User: The target is a CGNR zinc finger domain-containing protein from Actinomycetes, possibly just one domain of it. Where does this 94-residue minibinder sit on it?

Target sequence: MSWFFEEVERMPTTTAAREAAAAADSRAEAARIFRLDNEHLAFRYTATLSDRAGTEPFERLSDPDRLRLWLAVNGIDPGRRPTRPQLADAIALREAVYRLGVAVAHALPVAARDRALVNEAAAATGAVPELADDGIRWRLASLDTVAAALGVIARDAIALLGGERPGRIATCDGPDCAGLYLDASRGSTRRWCSMSTCGNRNKKSRMRARA

Starting binder: GPLAALFKTYKAGILLQVAVDAYLDAGGNDPDIARHVRRQLRPYRRSLRRLERAVRRAERRARRSGSPREMRRVRRFYRNIREARRFKREVERL

Predicted structure:
């Protein structure tokens, strides 16, 4: 009796079911827009600008709605549409993380301005980690939830750039990519920022080369 | 081909730009950082020379074929070369 009713009650009929369907739609939309397969949050964030070594680098954070979508599907939803100045701050943070990663990967000097920008973003408080069924999620208890969300990314960047995770920071060997990744493989043999995405780059690179 | 050579120039350009940004951030007179800039400028110059040769070969092929489409591609590559040369000259003035 109760077993049968439990299966019926699990059908989408309530606010929880509507929320689950909306989240699935957002995840599907984000997967069409963004490259989400880097396993490290801060480097995944730097992949929102694609084809950095290509003829036409592709800015995926084209507007504040896209920034919110990206934050949401990565578990750090600010709960509001970012402003244009907040989008500019988000992009400045992304590029500072990228430049710092390149410098670390290639034993180049870091710009103090980039380090300061990341450290300042990381000081934004109010992000509380929560263990969810599908991993980590962030509750943003802040008057500026966009700054709090960027703070999560900046702290992840510091952990990566500061060597808190085993591995070697590298730039992708894909012909037009130059994206960042952490190579934790035995023998430092990983060559791509995304095995699945950059593994298909031969086909995508041939199509883009027509342009 | 010219596209592959362009990507190599752009990859070398990313590394050169990071070194230049660090140099200017430090006041534009740090001899250790200046050495890093010079070390990255060398492969950038090399990749740019290779790109220039690849585009000249593509230009000769496009002229032989008479294809307006191929000539448009060559003109885009020359625009990319002009930008890369401009960046090289800017760095050399440092």
């Amino acid at each position: 009796m109760s077993w049968f009713f439990e299966e019926v009650e699990r059908m989408p009929t309530t606010t929880a079911a509507r929320e689950a369907a909306a989240a699935a739609d957002s995840r599907a939309e984000a997967a069409r827009i963004f490259r989400l397969d880097n396993e490290h949050l801060a480097f995944r964030y730097t992949a929102t600008l694609s084809d950095r070594a290509g003829t036409e680098p592709f800015e995926r954070l084209s507007d504040p709605d896209r920034l919110r979508l990206w934050l949401a599907v990565n578990g750090i939803d600010p709960g509001r549409r970012p402003t244009r100045p907040q989008l500019a701050d988000a992009i400045a943070l992304r590029e500072a993380v990228y430049r710092l990663g390149v410098a670390v990967a290639h034993a180049l000097p870091v710009a103090a301005r980039d380090r300061a920008l990341v450290n300042e973003a990381a000081a934004a408080t109010g992000a509380v980690p929560e263990l969810a069924d599908d991993g980590i999620r962030w509750r943003l208890a802040s008057l500026d939830t966009v700054a709090a969300a960027l703070g999560v990314i900046a702290r992840d960047a510091i952990a990566l750039l500061g060597g808190e995770r085993p591995g070697r920071i590298a730039t992708c060997d894909g012909p037009d990519c130059a994206g960042l990744y952490l190579d934790a493989s035995r023998g430092s043999t990983r060559r791509w920022c995304s095995m699945s995405t950059c593994g298909n780059r031969n086909k995508k690179s041939r199509m883009r080369a027509r342009a | 081909g010219p596209l592959a050579a362009l990507f190599k120039t752009y990859k070398a350009g990313i590394l050169l730009q990071v070194a230049v940004d660090a140099y200017l951030d430090a006041g534009g007179n740090d001899p250790d950082i200046a050495r890093h800039v010079r070390r990255q400028l060398r492969p950038y110059r090399r990749s740019l020379r290779r790109l220039e040769r690849a585009v000249r070969r593509a230009e000769r092929r496009a002229r032989r074929s008479g294809s307006p489409r191929e000539m448009r591609r060559v003109r885009r590559f020359y625009r990319n070369i002009r930008e890369a040369r401009r960046f090289k000259r800017e760095v050399e003035r440092l």

Reply: The site runs from the target loop R52 to T55 and the nearby loop around P175, across the helix carrying R99, V102, A103 and H106, to the stretch from L108 to R113. The binder lays its first helix along this surface, while its second helix meets target L108 and P109. All structures and binding outcomes here are computational predictions, not measurements. Each variant is compared with the parent sequence, meaning the best design so far.

User: What does F7Y+I33R do?

Reply: Predicted binding is greatly reduced. In the parent sequence, binder F7 in the first helix rests against target G54, P175 and D176, and binder I33 in the second touches target P109. The variant cannot be placed reliably, so its contacts are unknown, and either swap could be responsible.

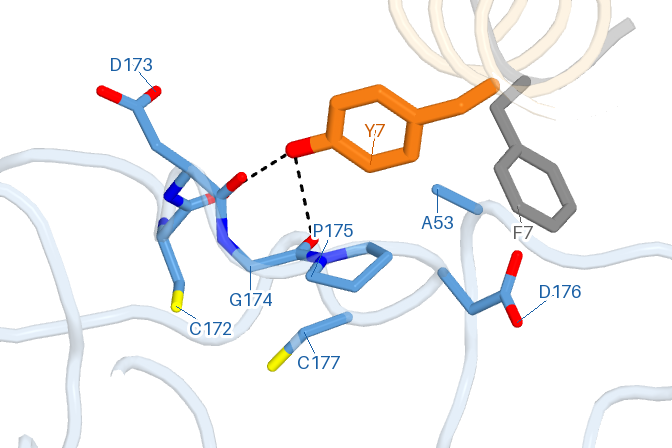
F7Y is shown near target A53 and C172 to C177, with the old side chain gray, the new one orange and target residues blue. Throughout, dashed lines are the polar contacts of just the one model drawn; the description keeps to bonds found in a majority of the models.

User: How about V18F?

Reply: It is strongly disfavored by the calculation. Binder V18, in the first helix, nestles among target R99, V102, A103 and L108. No dependable arrangement emerges for the variant. Phenylalanine keeps the position hydrophobic, so its bulk is the likely difficulty.

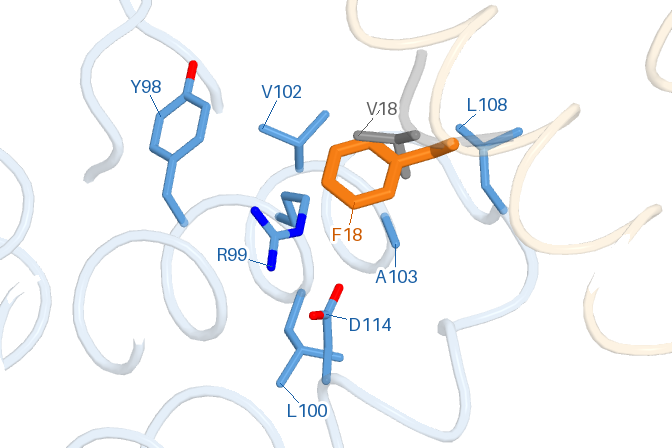
V18F is shown among target Y98, R99, V102, A103 and L108.

User: And V18D+D25H?

Reply: Predicted binding is much weaker, and the binder's placement is uncertain. Aspartate would bring a charge into the largely nonpolar surroundings of binder V18. Histidine may also disrupt the hydrogen bonds from binder D25, farther along the helix, to the backbone of target A112 and R113. The effects cannot be separated.

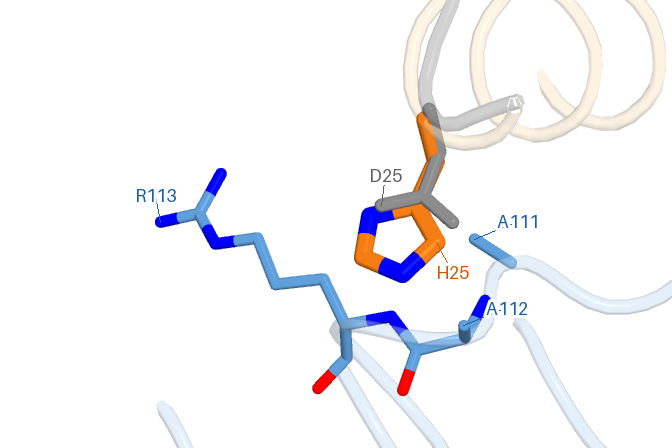
D25H is overlaid on the parent sequence's pose beside target A111, A112 and R113.

User: What happens with V18M+I33L?

Reply: This pair is expected to hurt considerably. Both swaps stay hydrophobic, but they alter the shapes facing the target's V102 patch and P109. Methionine may be too long for valine's space, though without a trustworthy model of the complex, the leucine cannot be ruled out.

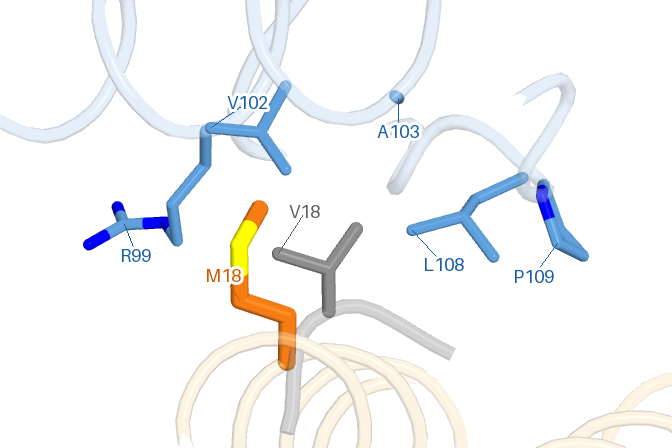
V18M appears with target R99, V102, A103, L108 and P109.

User: What about N80H?

Reply: Predicted binding is improved, and N80H joins the parent sequence. Binder N80, in the third helix, only grazes target T55, whereas histidine settles against it. The flat ring probably gives the threonine a better surface to lean on.

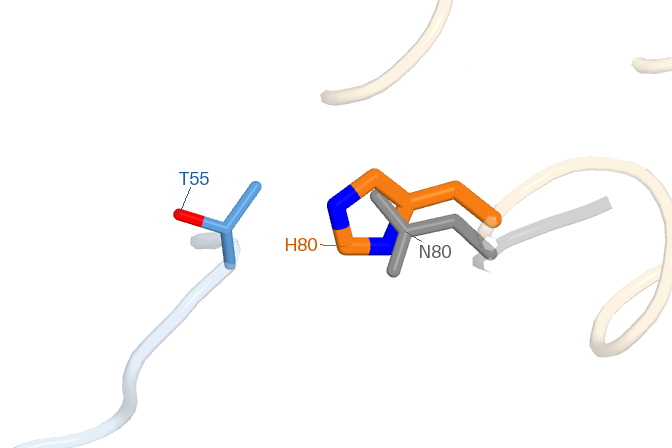
N80H is shown next to target T55.

User: How does I14E fare?

Reply: It is predicted to weaken binding sharply. Binder I14, midway along the first helix, contacts target R52, A53 and V102. Glutamate might seem a partner for that arginine, but the variant finds no convincing position. A plausible cost is replacing nonpolar packing with a charge that must shed water to enter the interface.

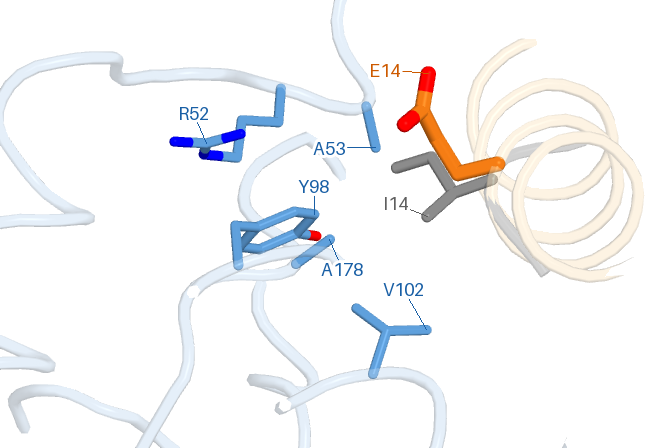
I14E is overlaid on the parent sequence's pose among target R52, A53, Y98, V102 and A178.

User: What does F7W+A22S give?

Reply: Much weaker predicted binding. Tryptophan enlarges the binder side chain facing target G54, P175 and D176, while serine adds a hydroxyl where binder A22, in the same helix, meets target P109. Crowding or misplaced polarity could matter, but the modelled complex is too uncertain to tell.

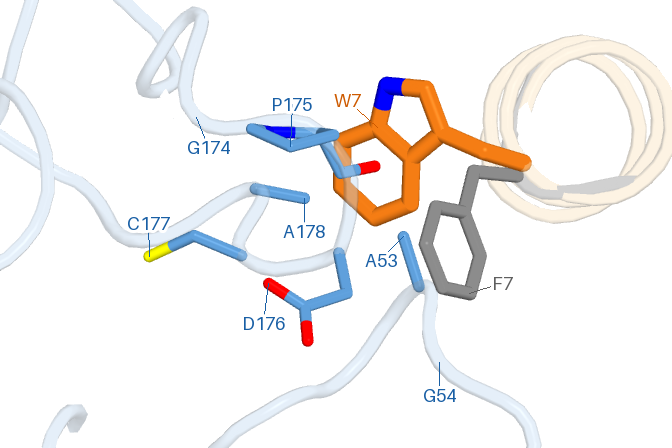
F7W is overlaid on the parent sequence's pose near target A53, G54 and G174 to A178.

User: And F7L?

Reply: The calculation strongly disfavors it. Leucine still touches target P175 and D176 but no longer reaches G54. Binder K11 also loses its packing against target P175, and binder I14 loses target V102. This suggests that the swap shifts how the helix sits, with no new interaction to compensate.

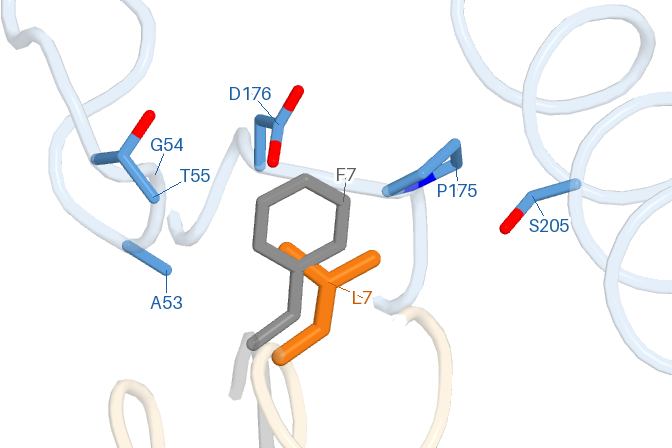
F7L is shown with target A53, G54, T55, P175 and D176.

User: What is the result of V18E+A22F?

Reply: Predicted binding is reduced by a wide margin, and no reliable placement emerges. Glutamate would put a charge against target V102, A103 and L108, and phenylalanine would need room where a small alanine meets target P109. Either could account for the loss.

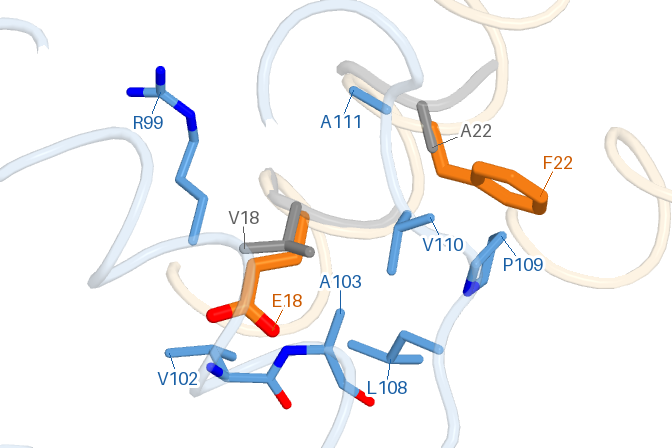
V18E+A22F is overlaid on the parent sequence's pose beside target R99, V102, A103 and L108 to A111.

User: What about D21E?

Reply: Predicted binding is essentially unchanged, so the parent sequence keeps D21. This first-helix aspartate only brushes target R99 and A111. The longer glutamate forms a salt bridge with R99 but also approaches the negatively charged target D114, so attraction and repulsion may cancel.

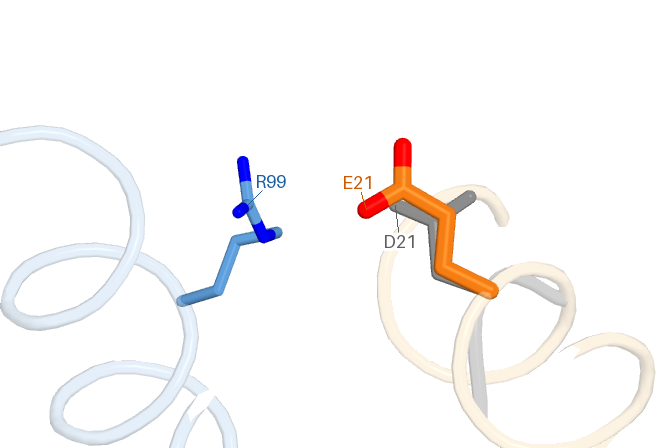
D21E is shown beside target R99.

User: How does H80R compare?

Reply: Predicted binding stays about the same, and H80 remains. Arginine makes only glancing contact with target T55, where histidine sits snugly. Since asparagine also just grazes T55 yet is less favored than histidine, that contact alone does not explain this position's preferences.

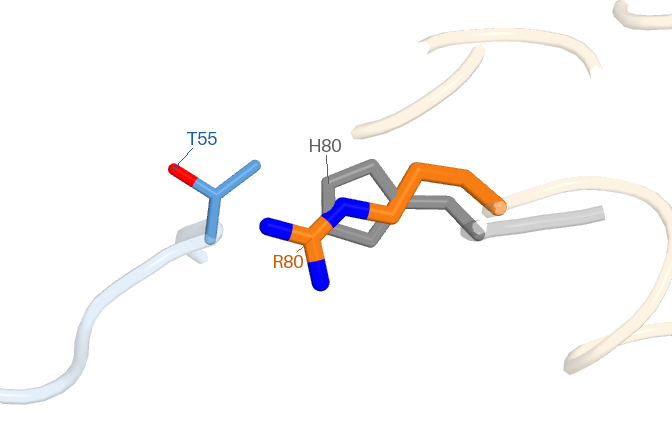
H80R is shown next to target T55.

User: What does D25G do?

Reply: It is expected to hurt a great deal. In the parent sequence, binder D25 lies against target A111 and R113 and hydrogen bonds to the backbone of A112. Glycine keeps no lasting contact with the target. The swap probably removes an anchor, and glycine's flexibility may also loosen the helix.

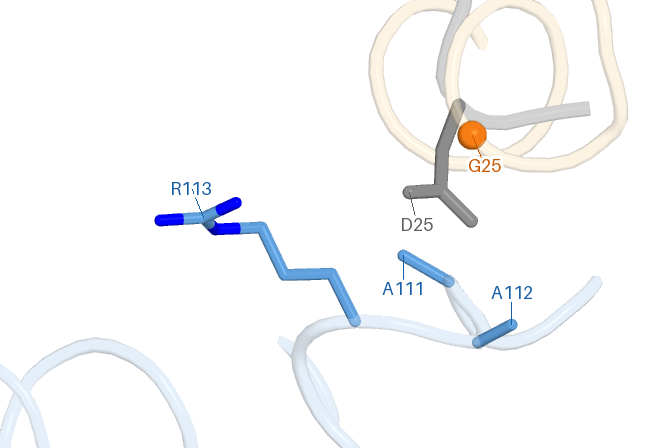
D25G appears with target A111, A112 and R113.

User: And F7N+Y10K?

Reply: This variant is predicted to strengthen binding, and both swaps enter the parent sequence alongside N80H. Binder N7 keeps the contact with target P175, gives up G54 and D176, and hydrogen bonds to the backbone of A53. One turn along, binder Y10 lies against target A53, G54 and T55, whereas K10 touches A53 and hydrogen bonds to the backbone of G54. Binder L6 also gains target T55, while binder I14 loses A53. Polar side chains may suit this loop's accessible backbone, though neither swap can be credited alone.

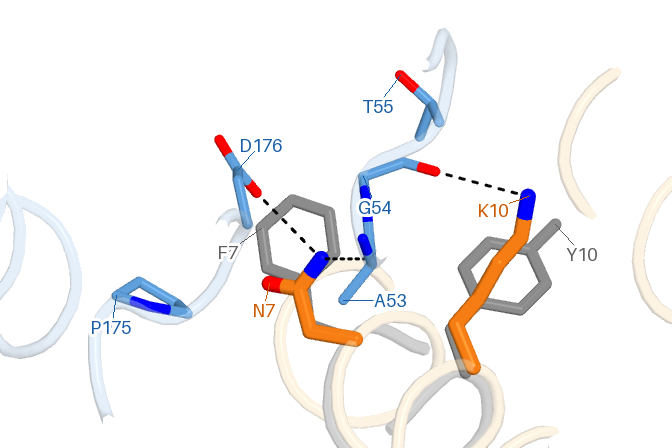
F7N+Y10K is shown with target A53, G54, T55, P175 and D176.

User: What happens with A4L+V18F?

Reply: Predicted binding is far weaker. Binder A4, early in the first helix, has no stable partner, and leucine there reaches target P175. Binder F18 keeps target R99 and V102 but trades A103 and L108 for Y98, which binder I14 loses. Binder N7 moves its hydrogen bond from the backbone of target A53 to that of P175, and binder K10 touches target G54 without its hydrogen bond. The ring seems to displace the helix, consistent with V18F alone, while the effect of A4L is unresolved.

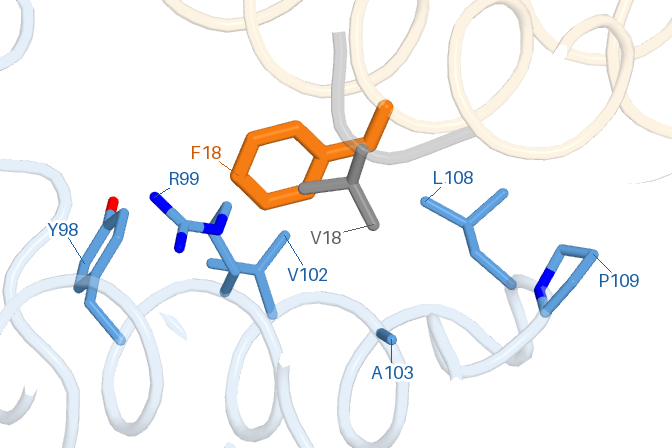
V18F is shown among target Y98, R99, V102, A103, L108 and P109.

User: How about L3S+V18E?

Reply: It is heavily disfavored by the calculation, with no credible bound arrangement. Binder L3, near the start of the first helix, only skims target T55, whereas V18 sits in the nonpolar patch. The charge at position 18 is therefore the likelier cause, though it is not isolated here.

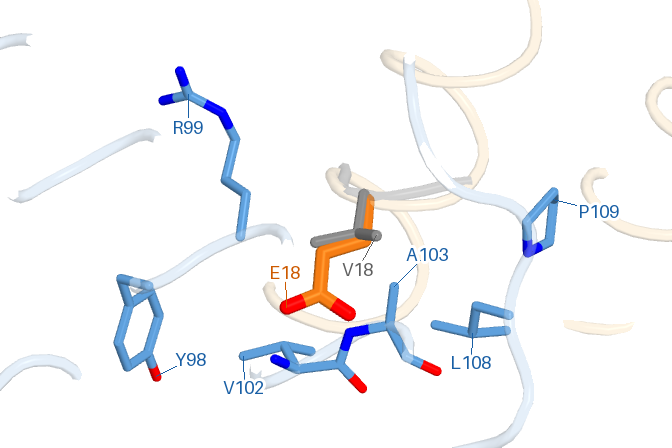
V18E is overlaid on the parent sequence's pose among target Y98, R99, V102, A103, L108 and P109.

User: What does K10L give?

Reply: Predicted binding is about level, so K10 stays. Leucine rests against target A53 and G54 without lysine's hydrogen bond, and binder L6 loses target T55. That hydrogen bond appears dispensable, perhaps because nonpolar contact makes up for it.

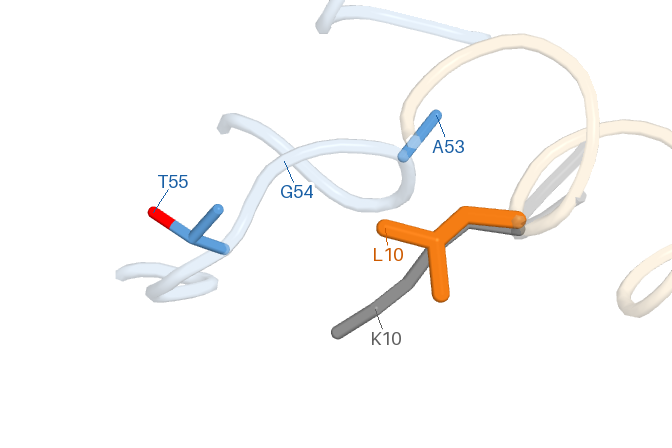
K10L is shown beside target A53, G54 and T55.

User: And L15W?

Reply: Predicted binding is roughly unchanged, and the parent sequence keeps L15. This first-helix leucine touches target H106 and L108, while tryptophan keeps H106 and exchanges L108 for V102 and T171. Binder K11 gains target A178 but loses its hydrogen bond to the backbone of D173, and binder K10 loses its bond to target G54. The gains and losses plausibly balance.

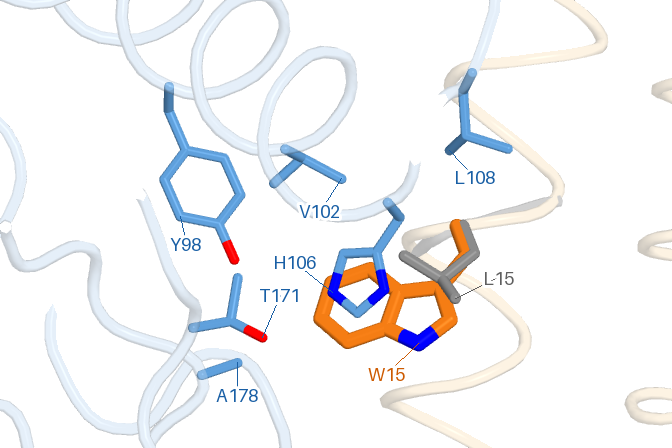
L15W appears with target Y98, V102, H106, L108, T171 and A178.

User: Which design comes out best overall?

Reply: The one carrying F7N+Y10K+N80H. Its predicted binding is much stronger than the starting binder's, and its interface is modelled with confidence.

Final binder: GPLAALNKTKKAGILLQVAVDAYLDAGGNDPDIARHVRRQLRPYRRSLRRLERAVRRAERRARRSGSPREMRRVRRFYRHIREARRFKREVERL

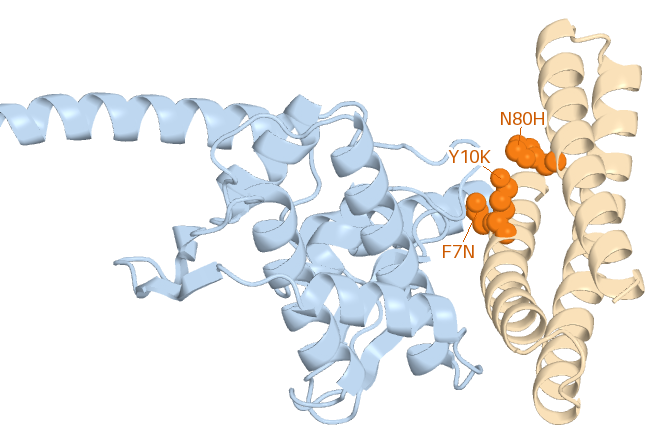
The whole final complex is shown with the target pale blue, the binder pale orange and the side chains of F7N+Y10K+N80H as orange spheres.

User: What does this target want from a binder?

Reply: The predictions favor a helix with a nonpolar middle and polar contacts toward either end. In the middle, binder I14 meets target R52, Y98 and V102, and binder V18 fits among target R99, V102, A103 and L108. Position 14 appears to need a hydrophobic side chain and position 18 a compact one, while position 15 accepts leucine or tryptophan.

Toward one end, binder N7 and K10 hydrogen bond to the target backbone at A53 and G54, although leucine serves about as well at position 10. Binder K11 bonds to the backbone of target C172 to G174. At the other end, binder D25 holds the backbone of target A112 and R113. Histidine or arginine is favored at binder position 80, near target T55. Binder A22, I33, H36 and Q40 cover target L108 to V110, but their individual requirements remain open.

The predictions argue against bulk, and probably negative charge, at binder position 18, and against glutamate at 14, glycine at 25 and leucine in place of F7. They also show no clear gain from a salt bridge to target R99 that brings a like charge close to D114.